# Fitting an antibody to the loops of MsrB

A lone tryptophan sits among the loops that make up most of this site on peptide methionine sulfoxide reductase MsrB, an enzyme that repairs oxidized methionine. The binder is an antibody Fv, with residues numbered sequentially along each chain.

Target sequence: MAQNKIEKSEEDWKSVLTPEQYHVLRQKGTERPFSGNLYYNKEKGIYTCAACGQELFSSDTKFESGTGWPSFYDVISSDRVRLHEDNSYFMKRIEVVCSRCGSHLGHVFEDGPEPTGQRYCINSVSLGFTKEEDTGKEKE

Starting antibody: VH: QVQLVQSGAEVKKPGASVKVSCKAFGYTFTDYSIHWVRQAPGQGLEWVGWIDPDSGLKNYAQKFQGRVTMTRDTSISTAYMELSRLRSDDTAVYYCARNSYDEAGFGIWGQGTMVTVSS VL: DIQMTQSPSSVSASVGDRVTIACRASESIYNLLNWYQQRPGKAPQLLIYAANNLGSGVPSRFSGSGSGTDFTLTINSLQPEDFATYYCQQSFGIRKTFGGGTKLEIK

A model of the two together, with the target as the first chain:
Amino acid sequence: MAQNKIEKSEEDWKSVLTPEQYHVLRQKGTERPFSGNLYYNKEKGIYTCAACGQELFSSDTKFESGTGWPSFYDVISSDRVRLHEDNSYFMKRIEVVCSRCGSHLGHVFEDGPEPTGQRYCINSVSLGFTKEEDTGKEKE
Amino acid sequence: QVQLVQSGAEVKKPGASVKVSCKAFGYTFTDYSIHWVRQAPGQGLEWVGWIDPDSGLKNYAQKFQGRVTMTRDTSISTAYMELSRLRSDDTAVYYCARNSYDEAGFGIWGQGTMVTVSS
Amino acid sequence: DIQMTQSPSSVSASVGDRVTIACRASESIYNLLNWYQQRPGKAPQLLIYAANNLGSGVPSRFSGSGSGTDFTLTINSLQPEDFATYYCQQSFGIRKTFGGGTKLEIK
């Protein structure tokens, strides 16, 4: 279930995000392929929005794509992201944003594996990760 | 030493099937996807498909859908490609390949397996 | 699928020449373009990855450039061992497609 939307000024976002996070999440930047910590992550758990903490993807849907960006064949729930048509350059791509805070996450493509045929190609810097043994616990 | 070692050459008749193996050495087999690439005599490289050994997820080039099956046995660090209903134009060298950790693209290749389809 | 168009299909050159090979993608692949060298009877070898990074052990006379849809492989001061076929390959999509190849022949 998506959490209530978060609105902050861009100045406030800059104060809580690293410069690289701000560039990618708020300015729609793209991290360099193979540069992110979570591309190679094999641990069980939940991937969250690095800006607002909303749960986005399960490790159960993560796969090794060879692209250099974390790849998932499905979201944890359809209400956790919004999809926007991106017609930049000579191709149509579908941008994926966090439904809670509007931060840029990456793109979704239709070249993925079964069961969905989808590939959510997500910037590692846009994600946080909560290990399975820590999921479901209330934080104080 | 990281390497991929493939099974030996095969001669098959049209209509038969072939199963090529690719055994991984020197790294954690489940950490990297395995891709299959073929090359007919005198022709270019053709991507056949891939398998993620950890999850078992796979995807095939459209040309091979319905005729190719990619599997793996993680207990022996081995990937397999099976091609059925062979035709003479399936005669090719079949390679398995893996991405390099710090180098995008296929930095590690098997030695290739020649599959000859003739009557 | 992302189509890769490679040109020329063959080139003849002399030892010491500078050779360039072009590769064009049917849609943007960012910088996820790799180059391979294949000598006769051998498996392909990674030459350039991510458009402009040299693979392990690759001589500095090889270089790559480009981004988006247009890419170039350059060989400076061609050597006899550079007689081979060269392939580009995109790794942006899951289905890794190759260019048609360029056969480099030494005069």

The structures and binding effects described here are model predictions, so experiments might tell a different story. Each candidate is built on and compared with the working design, the best version so far.

## 1. Heavy D52→N and light S91→H

Problem: What happens when heavy D52→N in CDR-H2 is paired with light S91→H in CDR-L3?

Solution: The pair is predicted to impair binding and is dropped. Heavy D52 hydrogen-bonds to the backbone of target E64, while light S91 grazes target G66 and T67. The candidate has no reliable pose. An altered hydrogen bond or crowding by histidine could be responsible, but the two cannot be separated.

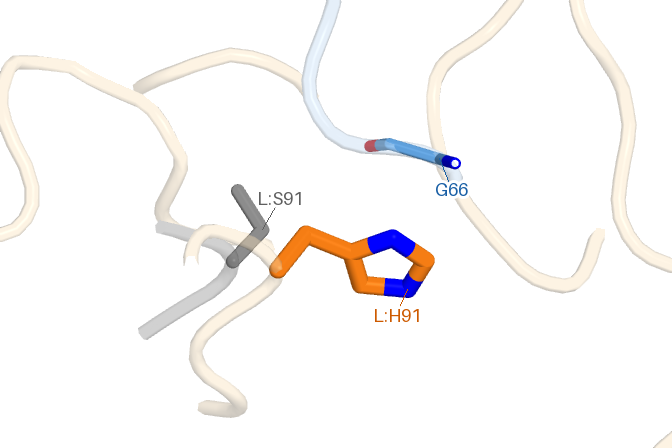
Light S91→H near target G66, with the old side chain gray, the new one orange and the target blue. Each close-up shows one of several predicted models, with close polar atoms joined by dashes; some don't hold up in repeat predictions, and the text doesn't count them.

## 2. Heavy Y32→T

Problem: How does a smaller side chain fare in CDR-H1, with heavy Y32→T?

Solution: Predicted affinity is higher, and the substitution enters the working design. Tyrosine and threonine both only brush target E64, so the contacts do not explain the gain.

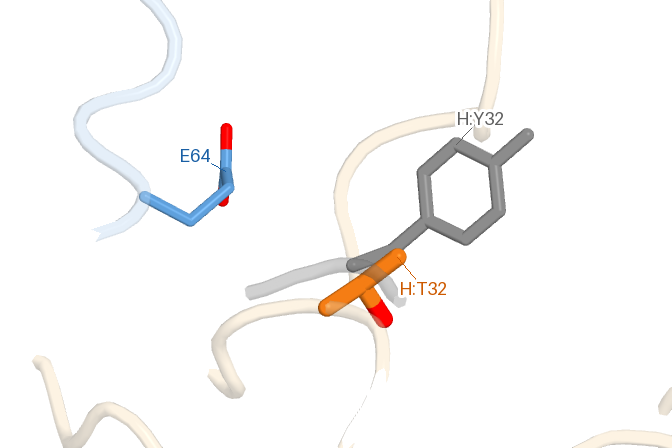
Heavy Y32→T beside target E64.

## 3. Light L32→D

Problem: What does a negative charge do in CDR-L1, with light L32→D?

Solution: The modelled interaction gets much weaker, so leucine stays. It packs against target P33, T67 and W69, whereas the aspartate version cannot be placed with confidence. A carboxylate probably pays heavily for shedding water beside those rings.

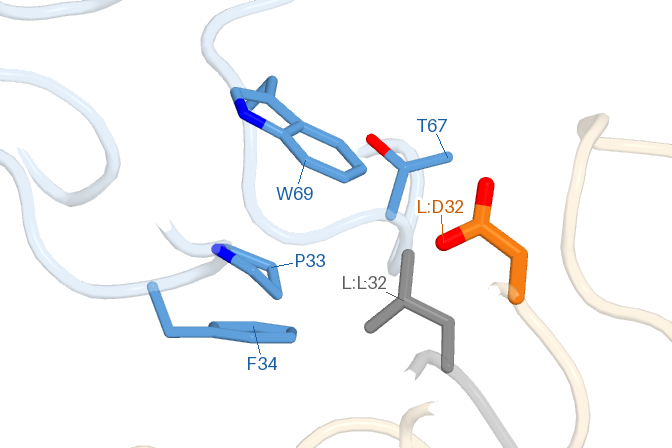
Light L32→D with target P33, F34, T67 and W69.

## 4. Heavy K58→T

Problem: Does removing a CDR-H2 charge through heavy K58→T matter?

Solution: Predicted binding is essentially unchanged, and lysine is retained. It skims target P113 and E114, and threonine skims only P113, suggesting that little depends on this side chain.

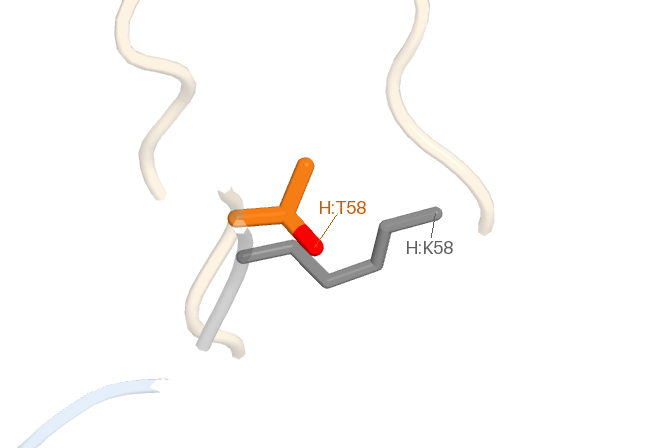
Heavy K58→T, with no target residue close enough to draw.

## 5. Heavy S33→K

Problem: What follows when heavy S33→K puts a long, positive side chain in CDR-H1?

Solution: The calculation strongly disfavors it, and serine remains. Heavy S33 hydrogen-bonds with both the backbone and the side chain of target E64. Lysine might seem a natural partner for glutamate, but it yields no dependable pose, probably because it is too long for this close arrangement.

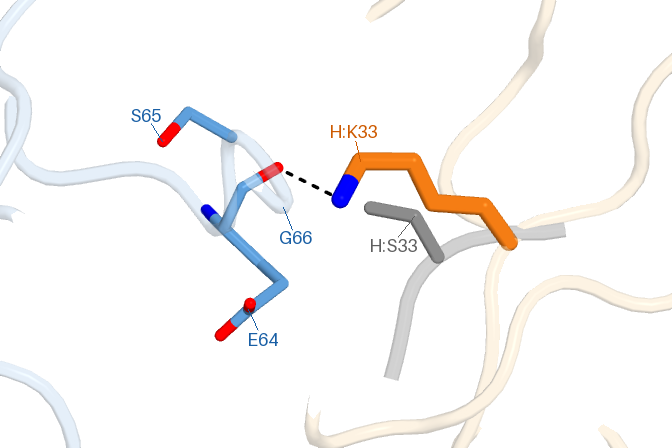
Heavy S33→K near target E64, S65 and G66.

## 6. Heavy N59→Y

Problem: How does CDR-H2 respond to an aromatic ring, with heavy N59→Y?

Solution: Predicted affinity is far lower, so the candidate is set aside. The asparagine hydrogen-bonds to the target backbone at D111 and G112. No convincing pose emerges with tyrosine, whose hydroxyl likely reaches too far to replace the compact amide.

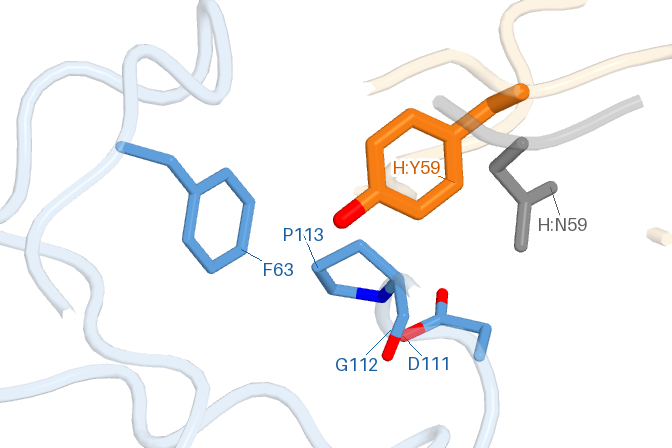
Heavy N59→Y with target F63, D111, G112 and P113.

## 7. Heavy L57→N

Problem: What if heavy L57→N makes a CDR-H2 residue polar at similar size?

Solution: This is predicted to weaken binding sharply and is not kept. Leucine rests on target F63, Y73 and P113, while the asparagine candidate has no clear placement. That cluster of rings appears to need a nonpolar partner.

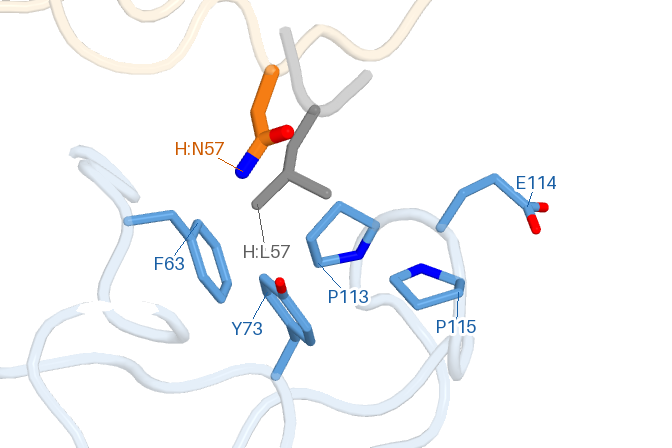
Heavy L57→N near target F63, Y73 and P113.

## 8. Heavy A104→M

Problem: What does extra length do in CDR-H3, with heavy A104→M?

Solution: The modelled interaction gets weaker, and alanine stays. Its methyl group lies against target F34. Methionine is also nonpolar but may lack room, although its pose is too uncertain to confirm that.

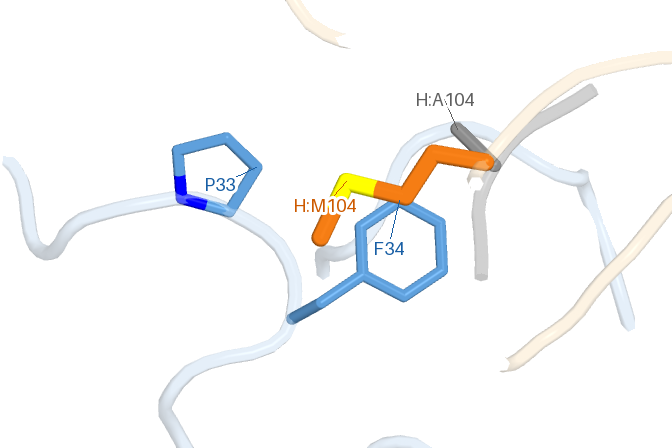
Heavy A104→M beside target P33 and F34.

## 9. Light L32→N and light F92→L

Problem: How do light L32→N in CDR-L1 and light F92→L in CDR-L3 fare together?

Solution: They are predicted to impair binding severely, and neither is kept. Light L32 meets target P33, T67 and W69, and light F92 meets target W69 and F109. The candidate cannot be positioned reliably. Poorer nonpolar packing is a plausible cause, though either substitution could account for it.

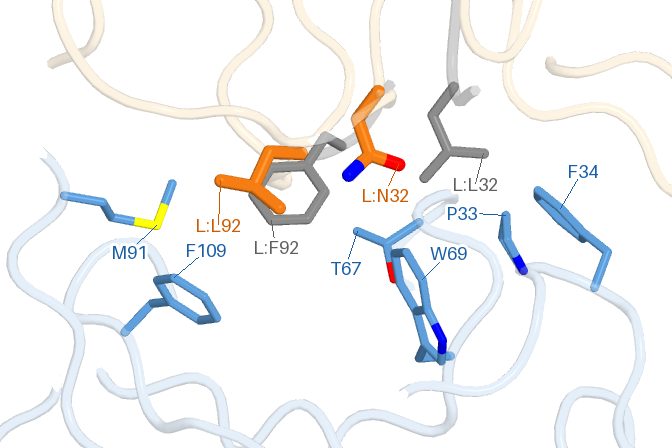
Light L32→N and F92→L among target P33, T67, W69 and F109.

## 10. Heavy K58→W

Problem: What does a bulky ring bring to CDR-H2, with heavy K58→W?

Solution: Predicted affinity stays about level, so the working design keeps lysine. Tryptophan turns a glancing touch on target E114 into packing. Elsewhere, the light chain gains packing contacts with target M91 and R119 and loses others with T67, W69 and D111. These shifts may cancel out.

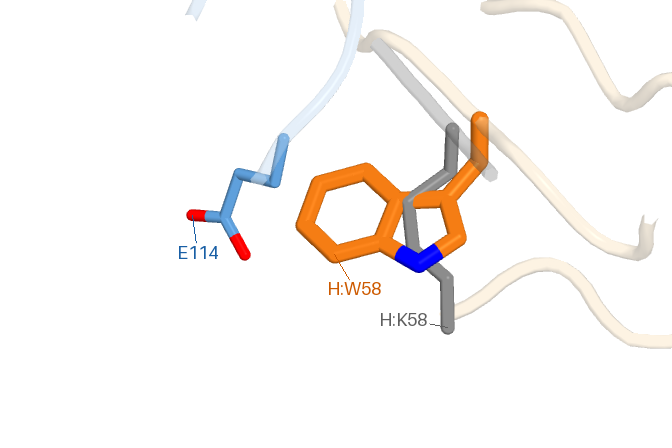
Heavy K58→W next to target E114.

## 11. Light K96→R

Problem: Does the kind of positive side chain matter in CDR-L3, with light K96→R?

Solution: Arginine is predicted to strengthen binding and is carried forward. The hydrogen bond to the target backbone moves from S65 to G66, perhaps suiting arginine's longer reach. Heavy T30 gains a backbone hydrogen bond to target K42, and heavy W50 and D52 gain packing on target S65 and E64, respectively. Light L32 loses target P33 and T67, and light F92 loses target W69, so the benefit may reflect a wider resettling.

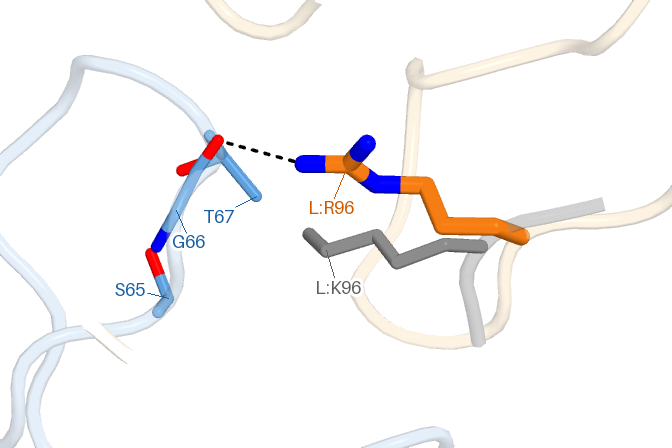
Light K96→R with target S65, G66 and T67.

## 12. Light I94→E

Problem: What happens when light I94→E places an acid in CDR-L3?

Solution: It is heavily disfavored by the calculation, and isoleucine stays. Light I94 packs against target F63, S65, D111 and R119, and its backbone hydrogen-bonds to D111. Glutamate gives no trustworthy pose. Lost packing and repulsion from target D111 may outweigh any attraction to R119.

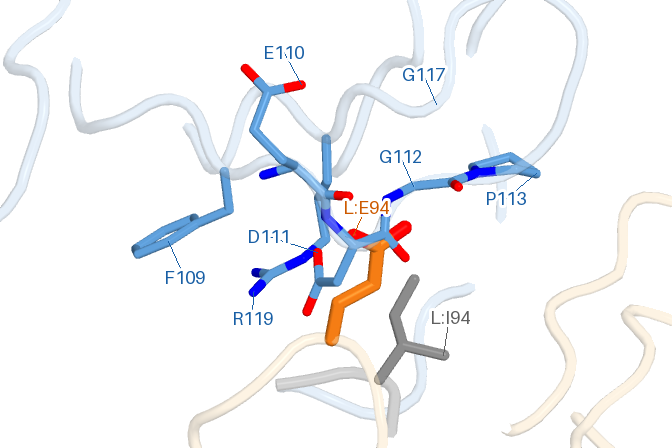
Light I94→E laid onto the earlier design's pose, near target F109, D111 and R119.

## 13. Heavy Y101→K and light Y30→I

Problem: What comes of replacing two tyrosines, with heavy Y101→K in CDR-H3 and light Y30→I in CDR-L1?

Solution: The pair is predicted to improve binding, and both join the working design. Light position 30 trades a hydrogen bond to target R93 for packing on target M91, a good chemical match for isoleucine. Heavy position 101 has no persistent contact before or after. Still, neither substitution can be credited alone.

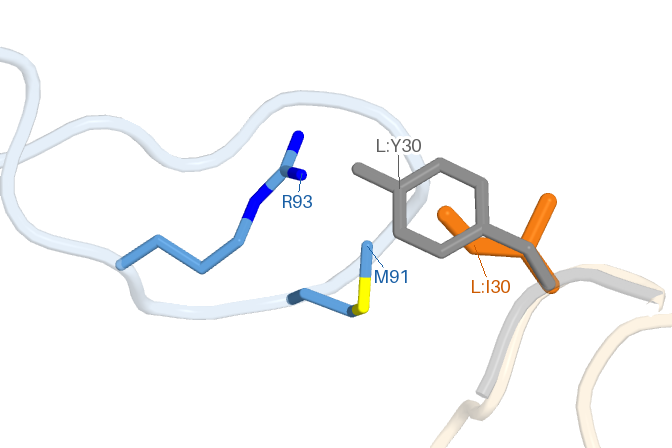
Light Y30→I near target M91 and R93.

## 14. Light I94→E in the updated design

Problem: How does light I94→E fare with those tyrosines replaced?

Solution: Predicted affinity is again far lower, and isoleucine is retained. Glutamate keeps the backbone hydrogen bond to target D111 and the contact with F63, but no longer packs on S65, D111 or R119. Heavy D52 and L57 also lose packing on target E64 and P113, respectively. The branched, nonpolar side chain therefore seems to matter beyond the backbone bond.

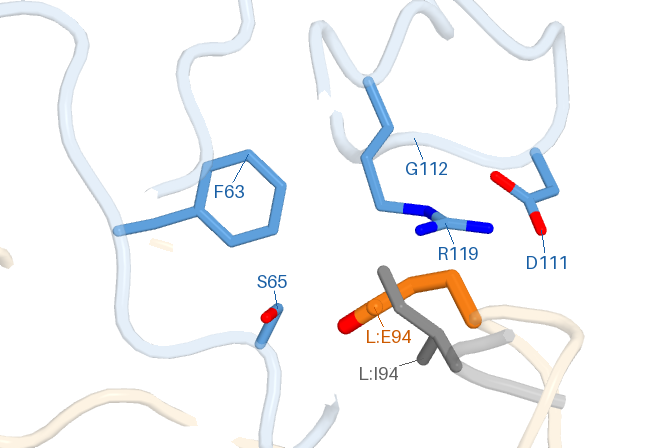
Light I94→E with target F63, S65, D111 and R119.

## What MsrB wants from a binder

The best design carries heavy Y32→T and Y101→K with light Y30→I and K96→R. Its predicted binding is far better than that of the starting antibody, with moderate confidence in the modelled interface.

Final antibody: VH: QVQLVQSGAEVKKPGASVKVSCKAFGYTFTDTSIHWVRQAPGQGLEWVGWIDPDSGLKNYAQKFQGRVTMTRDTSISTAYMELSRLRSDDTAVYYCARNSKDEAGFGIWGQGTMVTVSS VL: DIQMTQSPSSVSASVGDRVTIACRASESIINLLNWYQQRPGKAPQLLIYAANNLGSGVPSRFSGSGSGTDFTLTINSLQPEDFATYYCQQSFGIRRTFGGGTKLEIK

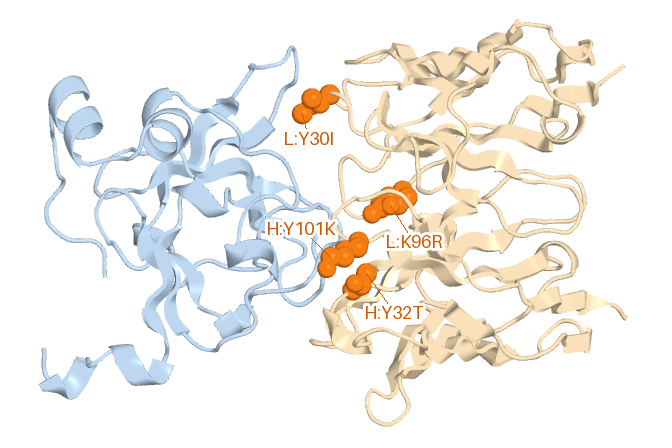
The final complex, with the target pale blue, the binder pale orange and the substituted side chains as orange spheres.

The predictions favor nonpolar side chains against the target's aromatic residues. Heavy W50, heavy L57 and light I94 gather around target F63, light L32 covers target W69, and small heavy A104 meets target F34. Light I30 and F92 lie against target M91, though neither is tested alone.

Along the target's loop backbone, the calculation prefers well-fitted hydrogen-bond partners: compact heavy S33 at target E64, heavy N59 at target D111, and the longer light R96 at target G66. It also favors threonine over tyrosine at heavy position 32, while heavy position 58 tolerates both substitutions tried.

The predictions argue against acids at light L32 and I94, a polar amide at heavy L57, and added bulk at heavy S33, N59 and A104.